Fitting a minibinder to a bacterial metallopeptidase

How does a small helical protein cover a surface that mixes oily side chains, charges and exposed backbone? Nonpolar groups need close-fitting neighbours, while polar groups taken out of water need new partners. Here a 68-residue minibinder meets that problem on a metallopeptidase family protein from Actinomycetota.

Target sequence: MKIEDFSLLVEKVIEGLPEDFSAALDEGNVSVVAQEHPDRSDLDAAGITEHSALLGLYQGVPPTSRGRGYSLVLPDKITIYKEPIEQYARQTRRSVTDVVREVVLHEIAHHFGLPDWRLRELGY

Starting binder: PTRLEADARLLMAFLRYVAEEEKGAPPKREDFEIMKEALRRRYPAPEFRAILEAALREIDEFERSYGQ

The predicted pose of the binder on its target:
């Protein structure tokens, strides 16, 4: 699909979350954005050095950088990558909507330190 | 709200979502401990101590509401 259509799909996924979840993202000034594919800096930040897909990425400047300019710190961002997600959805015969939802939840869980094996047990 | 308070609310909203999801295993005490420790590591500076302790208490109360 086109990036504009994918961006709307991502917005719909976020709007479809329970109200307290959507409110918490908004209160935290956490933006969820769509992008065609990862840039090199995204792959570096995720530690991708092999042939593995990056479906999403949570980024934010830690509050411990409070020194100069902390009040101007950019919002946290969750980036959802269209091309890798469409490929994954096709390979696994899953809807793009369901994959996006799982990726958003997966990135939030990782932000809070949950490991991949535990996420699989939780159904993500 | 402070960034710490927003993180704590996102944490609880995430775990509430997981607890109500019928397809997976429910959250365990270990999940709460891991996520609270992540909050401690993100906000280590002394100026966050009081607000962090309040947030951790709120998360503990949240956990108890599912345990009973």
């Amino acid at each position: 699909m086109k990036i504009e259509d994918f961006s709307l799909l991502v917005e719909k996924v976020i709007e479809g979350l329970p109200e307290d979840f959507s409110a918490a993202l908004d209160e935290g000034n956490v933006s969820v954005v769509a992008q065609e594919h990862p840039d090199r800096s995204d792959l570096d930040a995720a530690g991708i050095t092999e042939h593995s897909a990056l479906l999403g990425l949570y980024q934010g400047v830690p509050p411990t950088s409070r020194g100069r300019g902390y009040s101007l710190v950019l919002p946290d961002k969750i980036t959802i990558y269209k091309e890798p997600i469409e490929q994954y959805a096709r390979q696994t015969r899953r809807s793009v909507t369901d994959v996006v939802r799982e990726v958003v939840l997966h990135e939030i869980a990782h932000h809070f330190g949950l490991p991949d094996w535990r996420l699989r047990e939780l159904g993500y | 709200p402070t960034r710490l308070e927003a993180d704590a609310r996102l944490l609880m909203a995430f775990l509430r979502y997981v607890a109500e999801e019928e397809k997976g295993a429910p959250p365990k005490r270990e999940d709460f401990e891991i996520m609270k420790e992540a909050l401690r590591r993100r906000y280590p500076a002394p100026e966050f101590r009081a607000i962090l302790e309040a947030a951790l208490r709120e998360i503990d109360e949240f956990e108890r509401s599912y345990g009973q």

Nothing here is measured: both structures and outcomes are computed predictions. Every swap is in the binder, and each variant is compared with the baseline, the best design so far.

What does A38S do in the second helix? Prediction: it comes out ahead and becomes the baseline. Serine keeps alanine's contact with target F112 and adds a hydrogen bond to that residue's backbone. A small polar side chain may suit this spot beside exposed backbone.

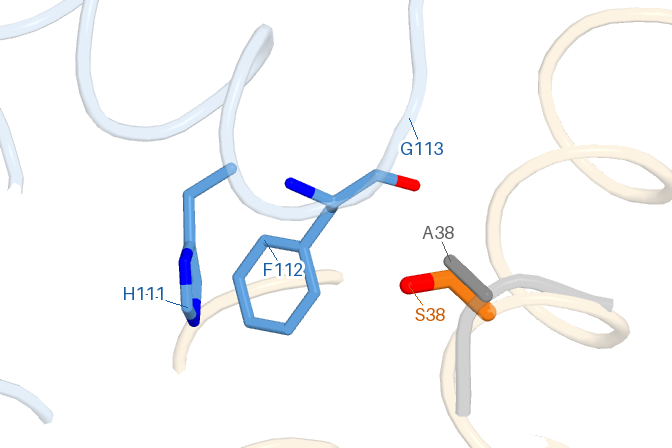
A38S near target H111, F112 and G113, with the old side chain gray, the new one orange and target residues blue. Only one of the repeated predictions is pictured each time, with dashes for its possible hydrogen bonds; a bond that most other predictions lack is treated as absent in the text.

How does L10Y+E47H fare? Prediction: it ranks far lower. In the first helix, L10 nestles among target F21, A24, L25, I108 and F112. Tyrosine trades A24 for V30, and its bulk and hydroxyl may fit poorly in this oily pocket. Position 47 has no lasting contact either way.

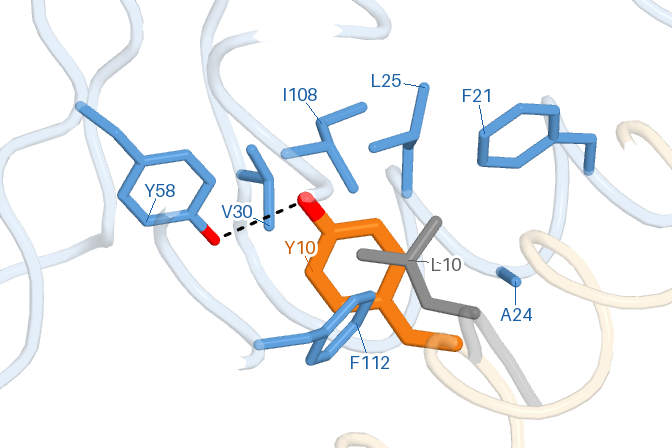
L10Y among target F21, A24, L25, V30, I108 and F112.

What about A6Q+L10D? Prediction: the pair is severely damaging. The binder cannot be placed reliably, so its new contacts are unknown. A6 originally rests against target E27, but the likelier problem is a charge replacing leucine among nonpolar neighbours.

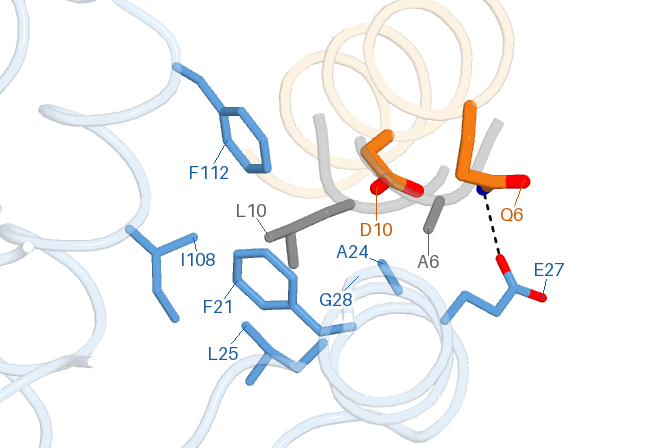
L10D and A6Q with target F21, L25, E27, I108 and F112.

What follows from V18F+G24F? Prediction: the variant falls behind. F18, in the first helix, keeps target L122 but loses Y124. In the following loop, F24 touches target L105, G123 and Y124, but glycine's backbone hydrogen bond to L122 disappears. The added packing may not repay a disturbed loop.

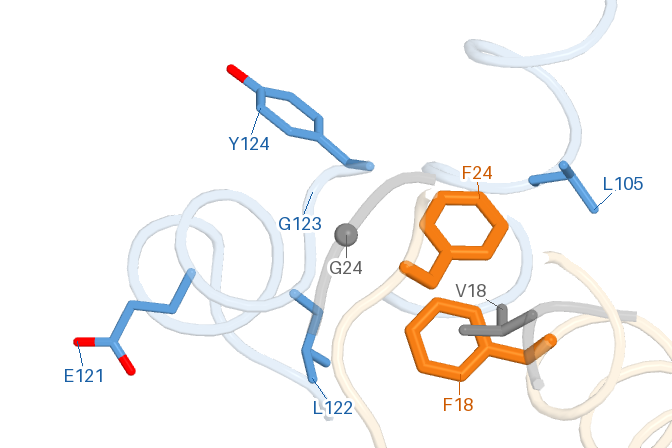
G24F and V18F near target L105, L122, G123 and Y124.

Does S38D+F48Y change the ranking? Prediction: it is neutral, and the baseline stays. Aspartate still touches target F112 but lacks serine's hydrogen bond, so that bond seems dispensable, perhaps offset by a new one from binder R42 to the target H111 backbone. Neither residue at 48 holds a contact.

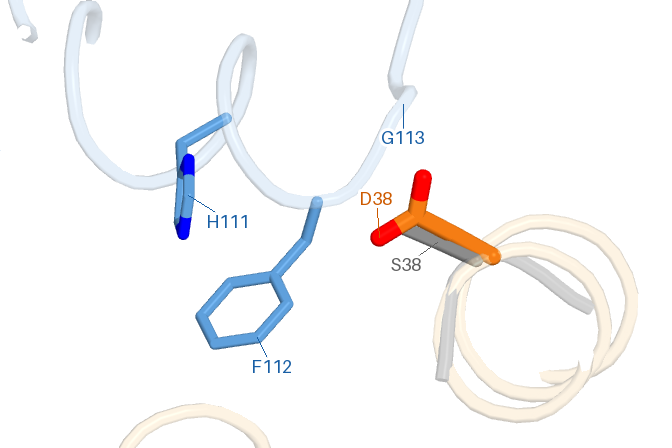
S38D beside target H111, F112 and G113.

Where does K23I+P44Q land, with both swaps in loops? Prediction: it ranks lower. K23 forms a salt bridge with target E102 and lies against G123 and Y124, whereas isoleucine touches only L122. Q44 gives up proline's contact with target T64. The binder shifts and loses the G24 backbone bond, so several losses could contribute.

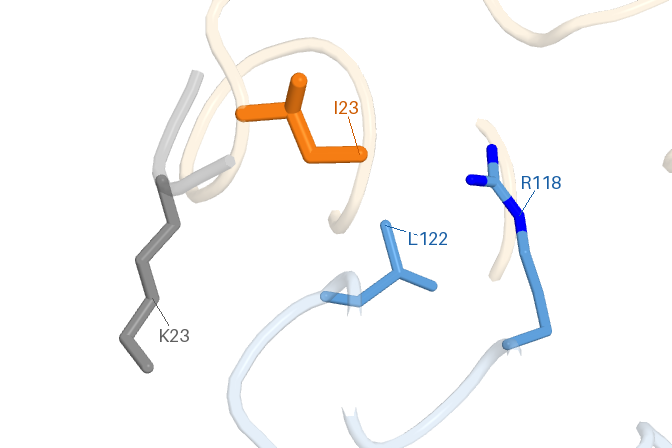
K23I near target R118 and L122, with the old binder laid onto the new pose.

What happens with L10W+L39D? Prediction: it is strongly deleterious. No trustworthy arrangement of the complex emerges. Tryptophan may overfill leucine's pocket, though replacing L39, which only grazes target F112, with a charge could also unsettle the second helix.

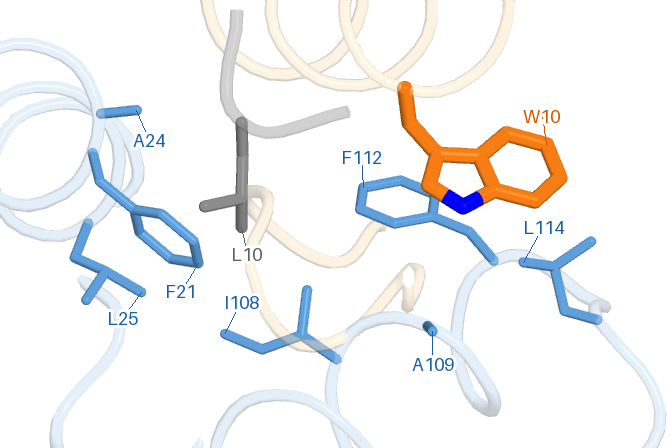
L10W laid onto the earlier design's pose, among target F21, L25, I108 and F112.

And E21D+Y43A? Prediction: the pair is tolerated without gain and is not kept. At the end of the first helix, the shorter acid turns a glancing contact with target Y124 into a hydrogen bond. Alanine drops tyrosine's light touch on target P63. Small gains and losses may cancel.

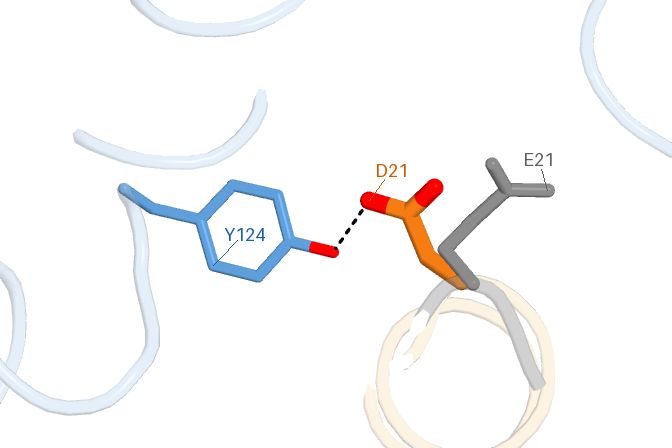
E21D beside target Y124.

What is the effect of P26I alone? Prediction: it comes out far behind. This loop position keeps its backbone hydrogen bond to target R118, yet binder G24 loses its bond to target L122 and K23 leaves target Y124. Proline's ring restricts the backbone, so it probably shapes the loop for its neighbours.

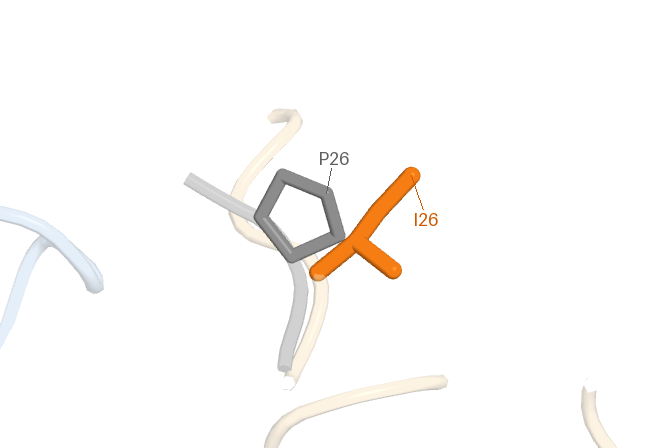
P26I, with no target residue close enough to be drawn.

How does A25I compare, next door? Prediction: it is deleterious. Isoleucine gains packing against target L122, but alanine's backbone bond to target E121 goes, as does the G24 bond. A new salt bridge from binder E22 to target R101 does not rescue it. The branched side chain probably distorts the loop.

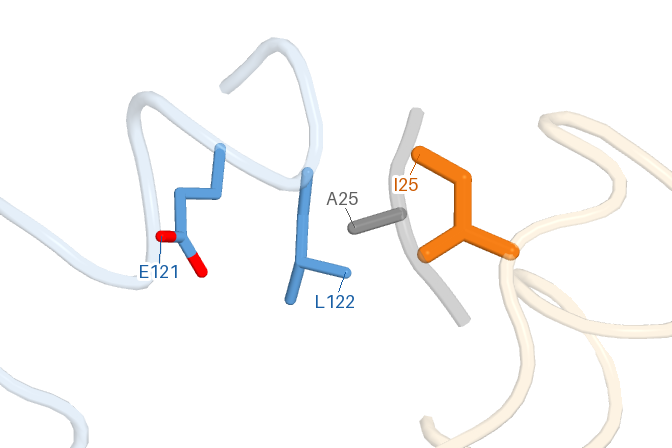
A25I near target E121 and L122, with the old binder laid onto the new pose.

What does F14L+P27L bring? Prediction: it ranks higher, and both swaps join the baseline. L14, in the first helix, keeps phenylalanine's contacts with target F21, L105 and A109 and adds I108, perhaps a better fit. L27 loses proline's faint contacts with target R118 and L122. The binder also shifts, bringing its N-terminus against target G69, Y70 and L72, so neither swap can take sole credit.

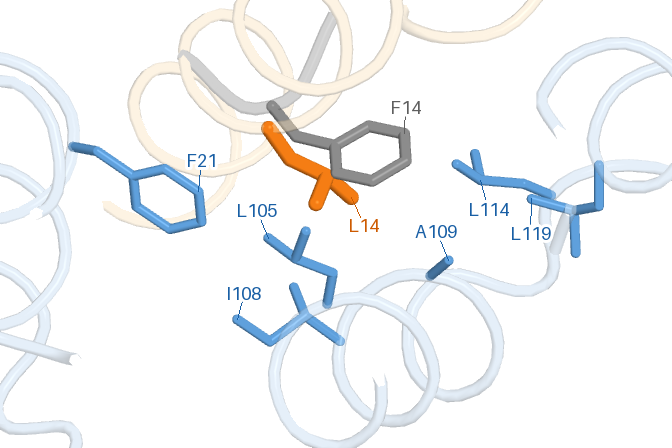
F14L among target F21, L105, I108 and A109.

How does L10A+F48Y rank? Prediction: far behind the baseline. Of leucine's pocket partners, alanine reaches only target F112, probably leaving a cavity. Y48 loses the contacts that F48 makes with target G69 and Y70 in this baseline, which may add to the cost.

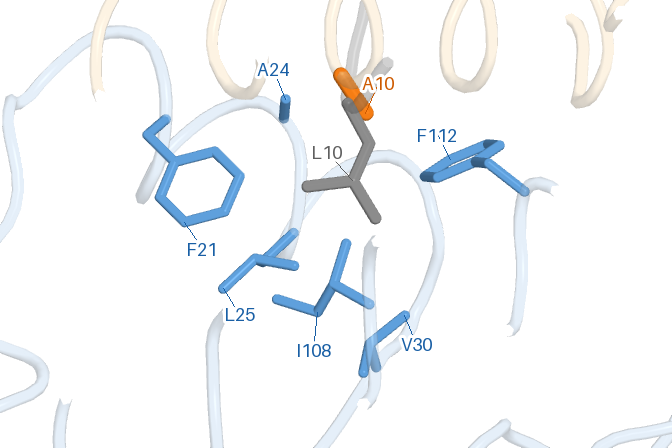
L10A with target F21, A24, L25, I108 and F112.

What comes of R3H+A50E? Prediction: the ranking barely moves, so the baseline stands. Near the binder's N-terminus, R3 forms a salt bridge with target D76 and hydrogen bonds to the backbone of G28, G69 and L74. Histidine trades these for a hydrogen bond and packing with target R66, which suggests an adaptable edge. Position 50 stays clear of the target.

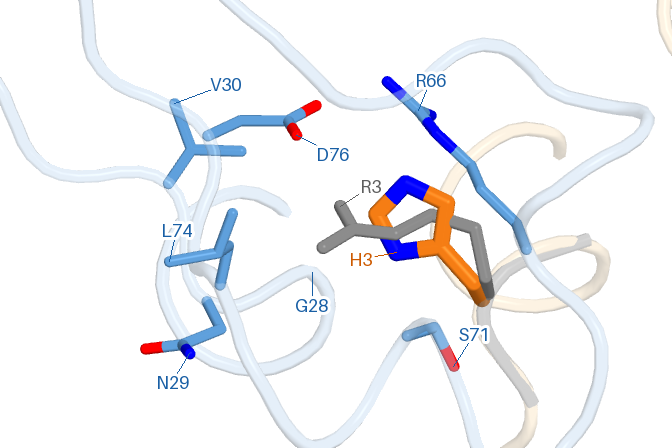
R3H near target G28, R66, L74 and D76.

Does E30W matter in the second helix? Prediction: it is neutral and is set aside. Tryptophan lies against target W117, which glutamate only brushes, but binder K28 loses its contacts with target R118 and its salt bridge to E121. The exchange may simply be even.

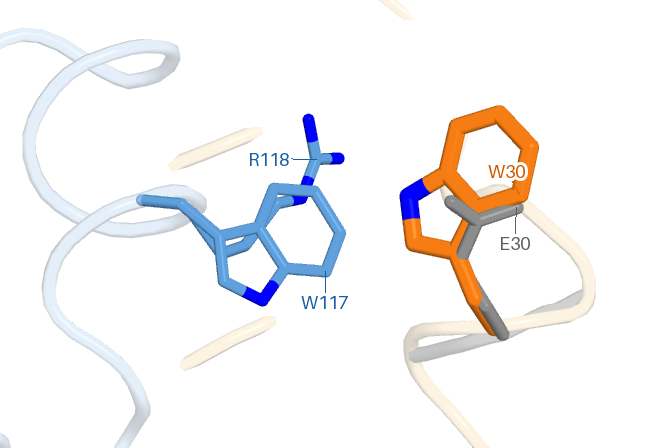
E30W beside target W117 and R118.

What about D7M+I34T, one swap in each of the first two helices? Prediction: the pair is advantageous and is carried forward. Position 7 moves from target F112 to G28, and position 34 from target P115, W117 and R118 to G113 and L114. As the binder shifts, Y17 regains target Y124 and K23 its bridge to E102, while the new N-terminal contacts lapse. Removing an acid near the oily patch may help, but the swaps are not tested separately.

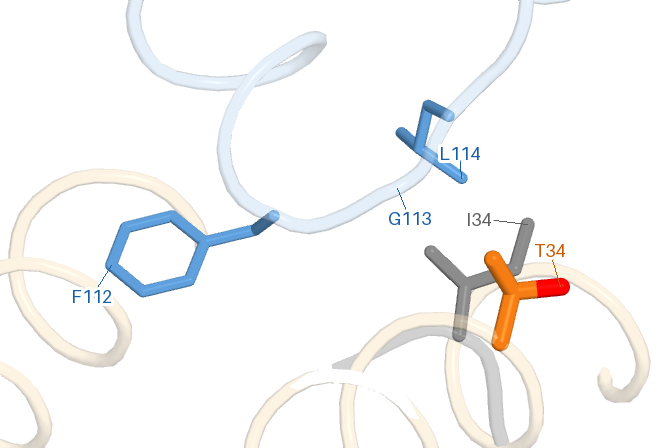
I34T near target F112, G113 and L114, with the old binder laid onto the new pose.

How does G24L+D31W turn out? Prediction: it is highly damaging. L24 forfeits the backbone bond to target L122 and only skims L105 and R118. In the second helix, W31 packs against target L114, P115 and W117 but gives up aspartate's salt bridge to R118. Either loss could matter, and both variants that replace G24 rank lower.

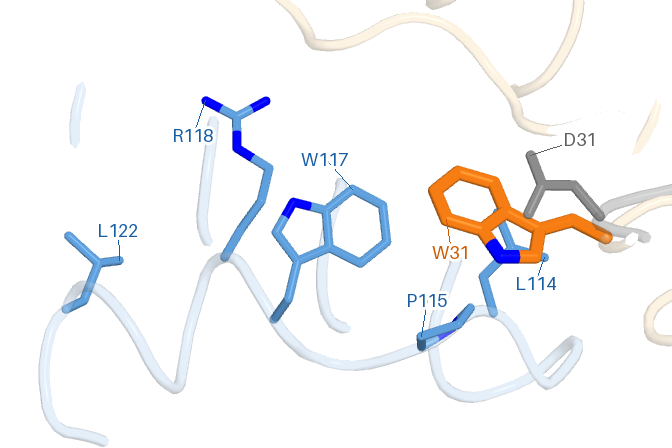
D31W near target L114, P115, W117 and R118.

The best design carries A38S+F14L+P27L+D7M+I34T. It ranks far above the start, with a confidently predicted interface.

Final binder: PTRLEAMARLLMALLRYVAEEEKGAPLKREDFETMKESLRRRYPAPEFRAILEAALREIDEFERSYGQ

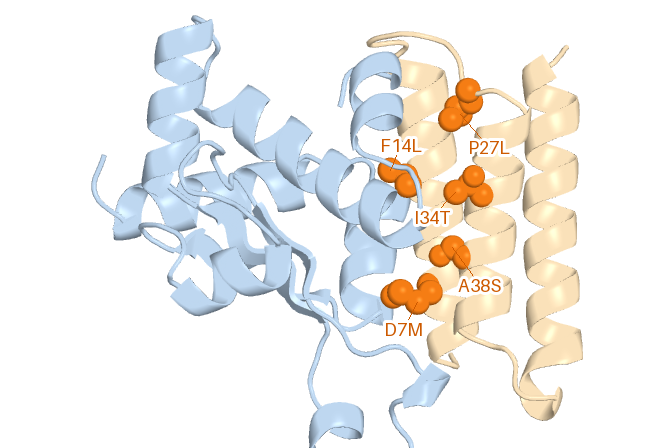
The final complex, with the target pale blue, the binder pale orange and side chains that differ from the start as orange spheres.

What does this target want? The predictions favor a nonpolar face on the binder's first helix, with L10, L11 and L14 covering target F21, L25, I108 and F112 between them, and Y17 reaching target L105 and Y124. Position 10 appears to need a medium-sized aliphatic side chain: every variant making it aromatic, charged or tiny falls far behind, though each carries a second swap.

They also favor keeping binder G24, A25 and P26, whose backbone bonds to target L122, E121 and R118, respectively. Avoid bulky replacements here, even when they add packing. Around this core, the favored design keeps salt bridges from binder K23 to target E102 and from binder D31 to target R118, with methionine at 7 and small polar residues at 34 and 38. Binder positions 3, 21, 30 and 43 look more forgiving, but new contacts at these edges bring no predicted gain in the variants tried.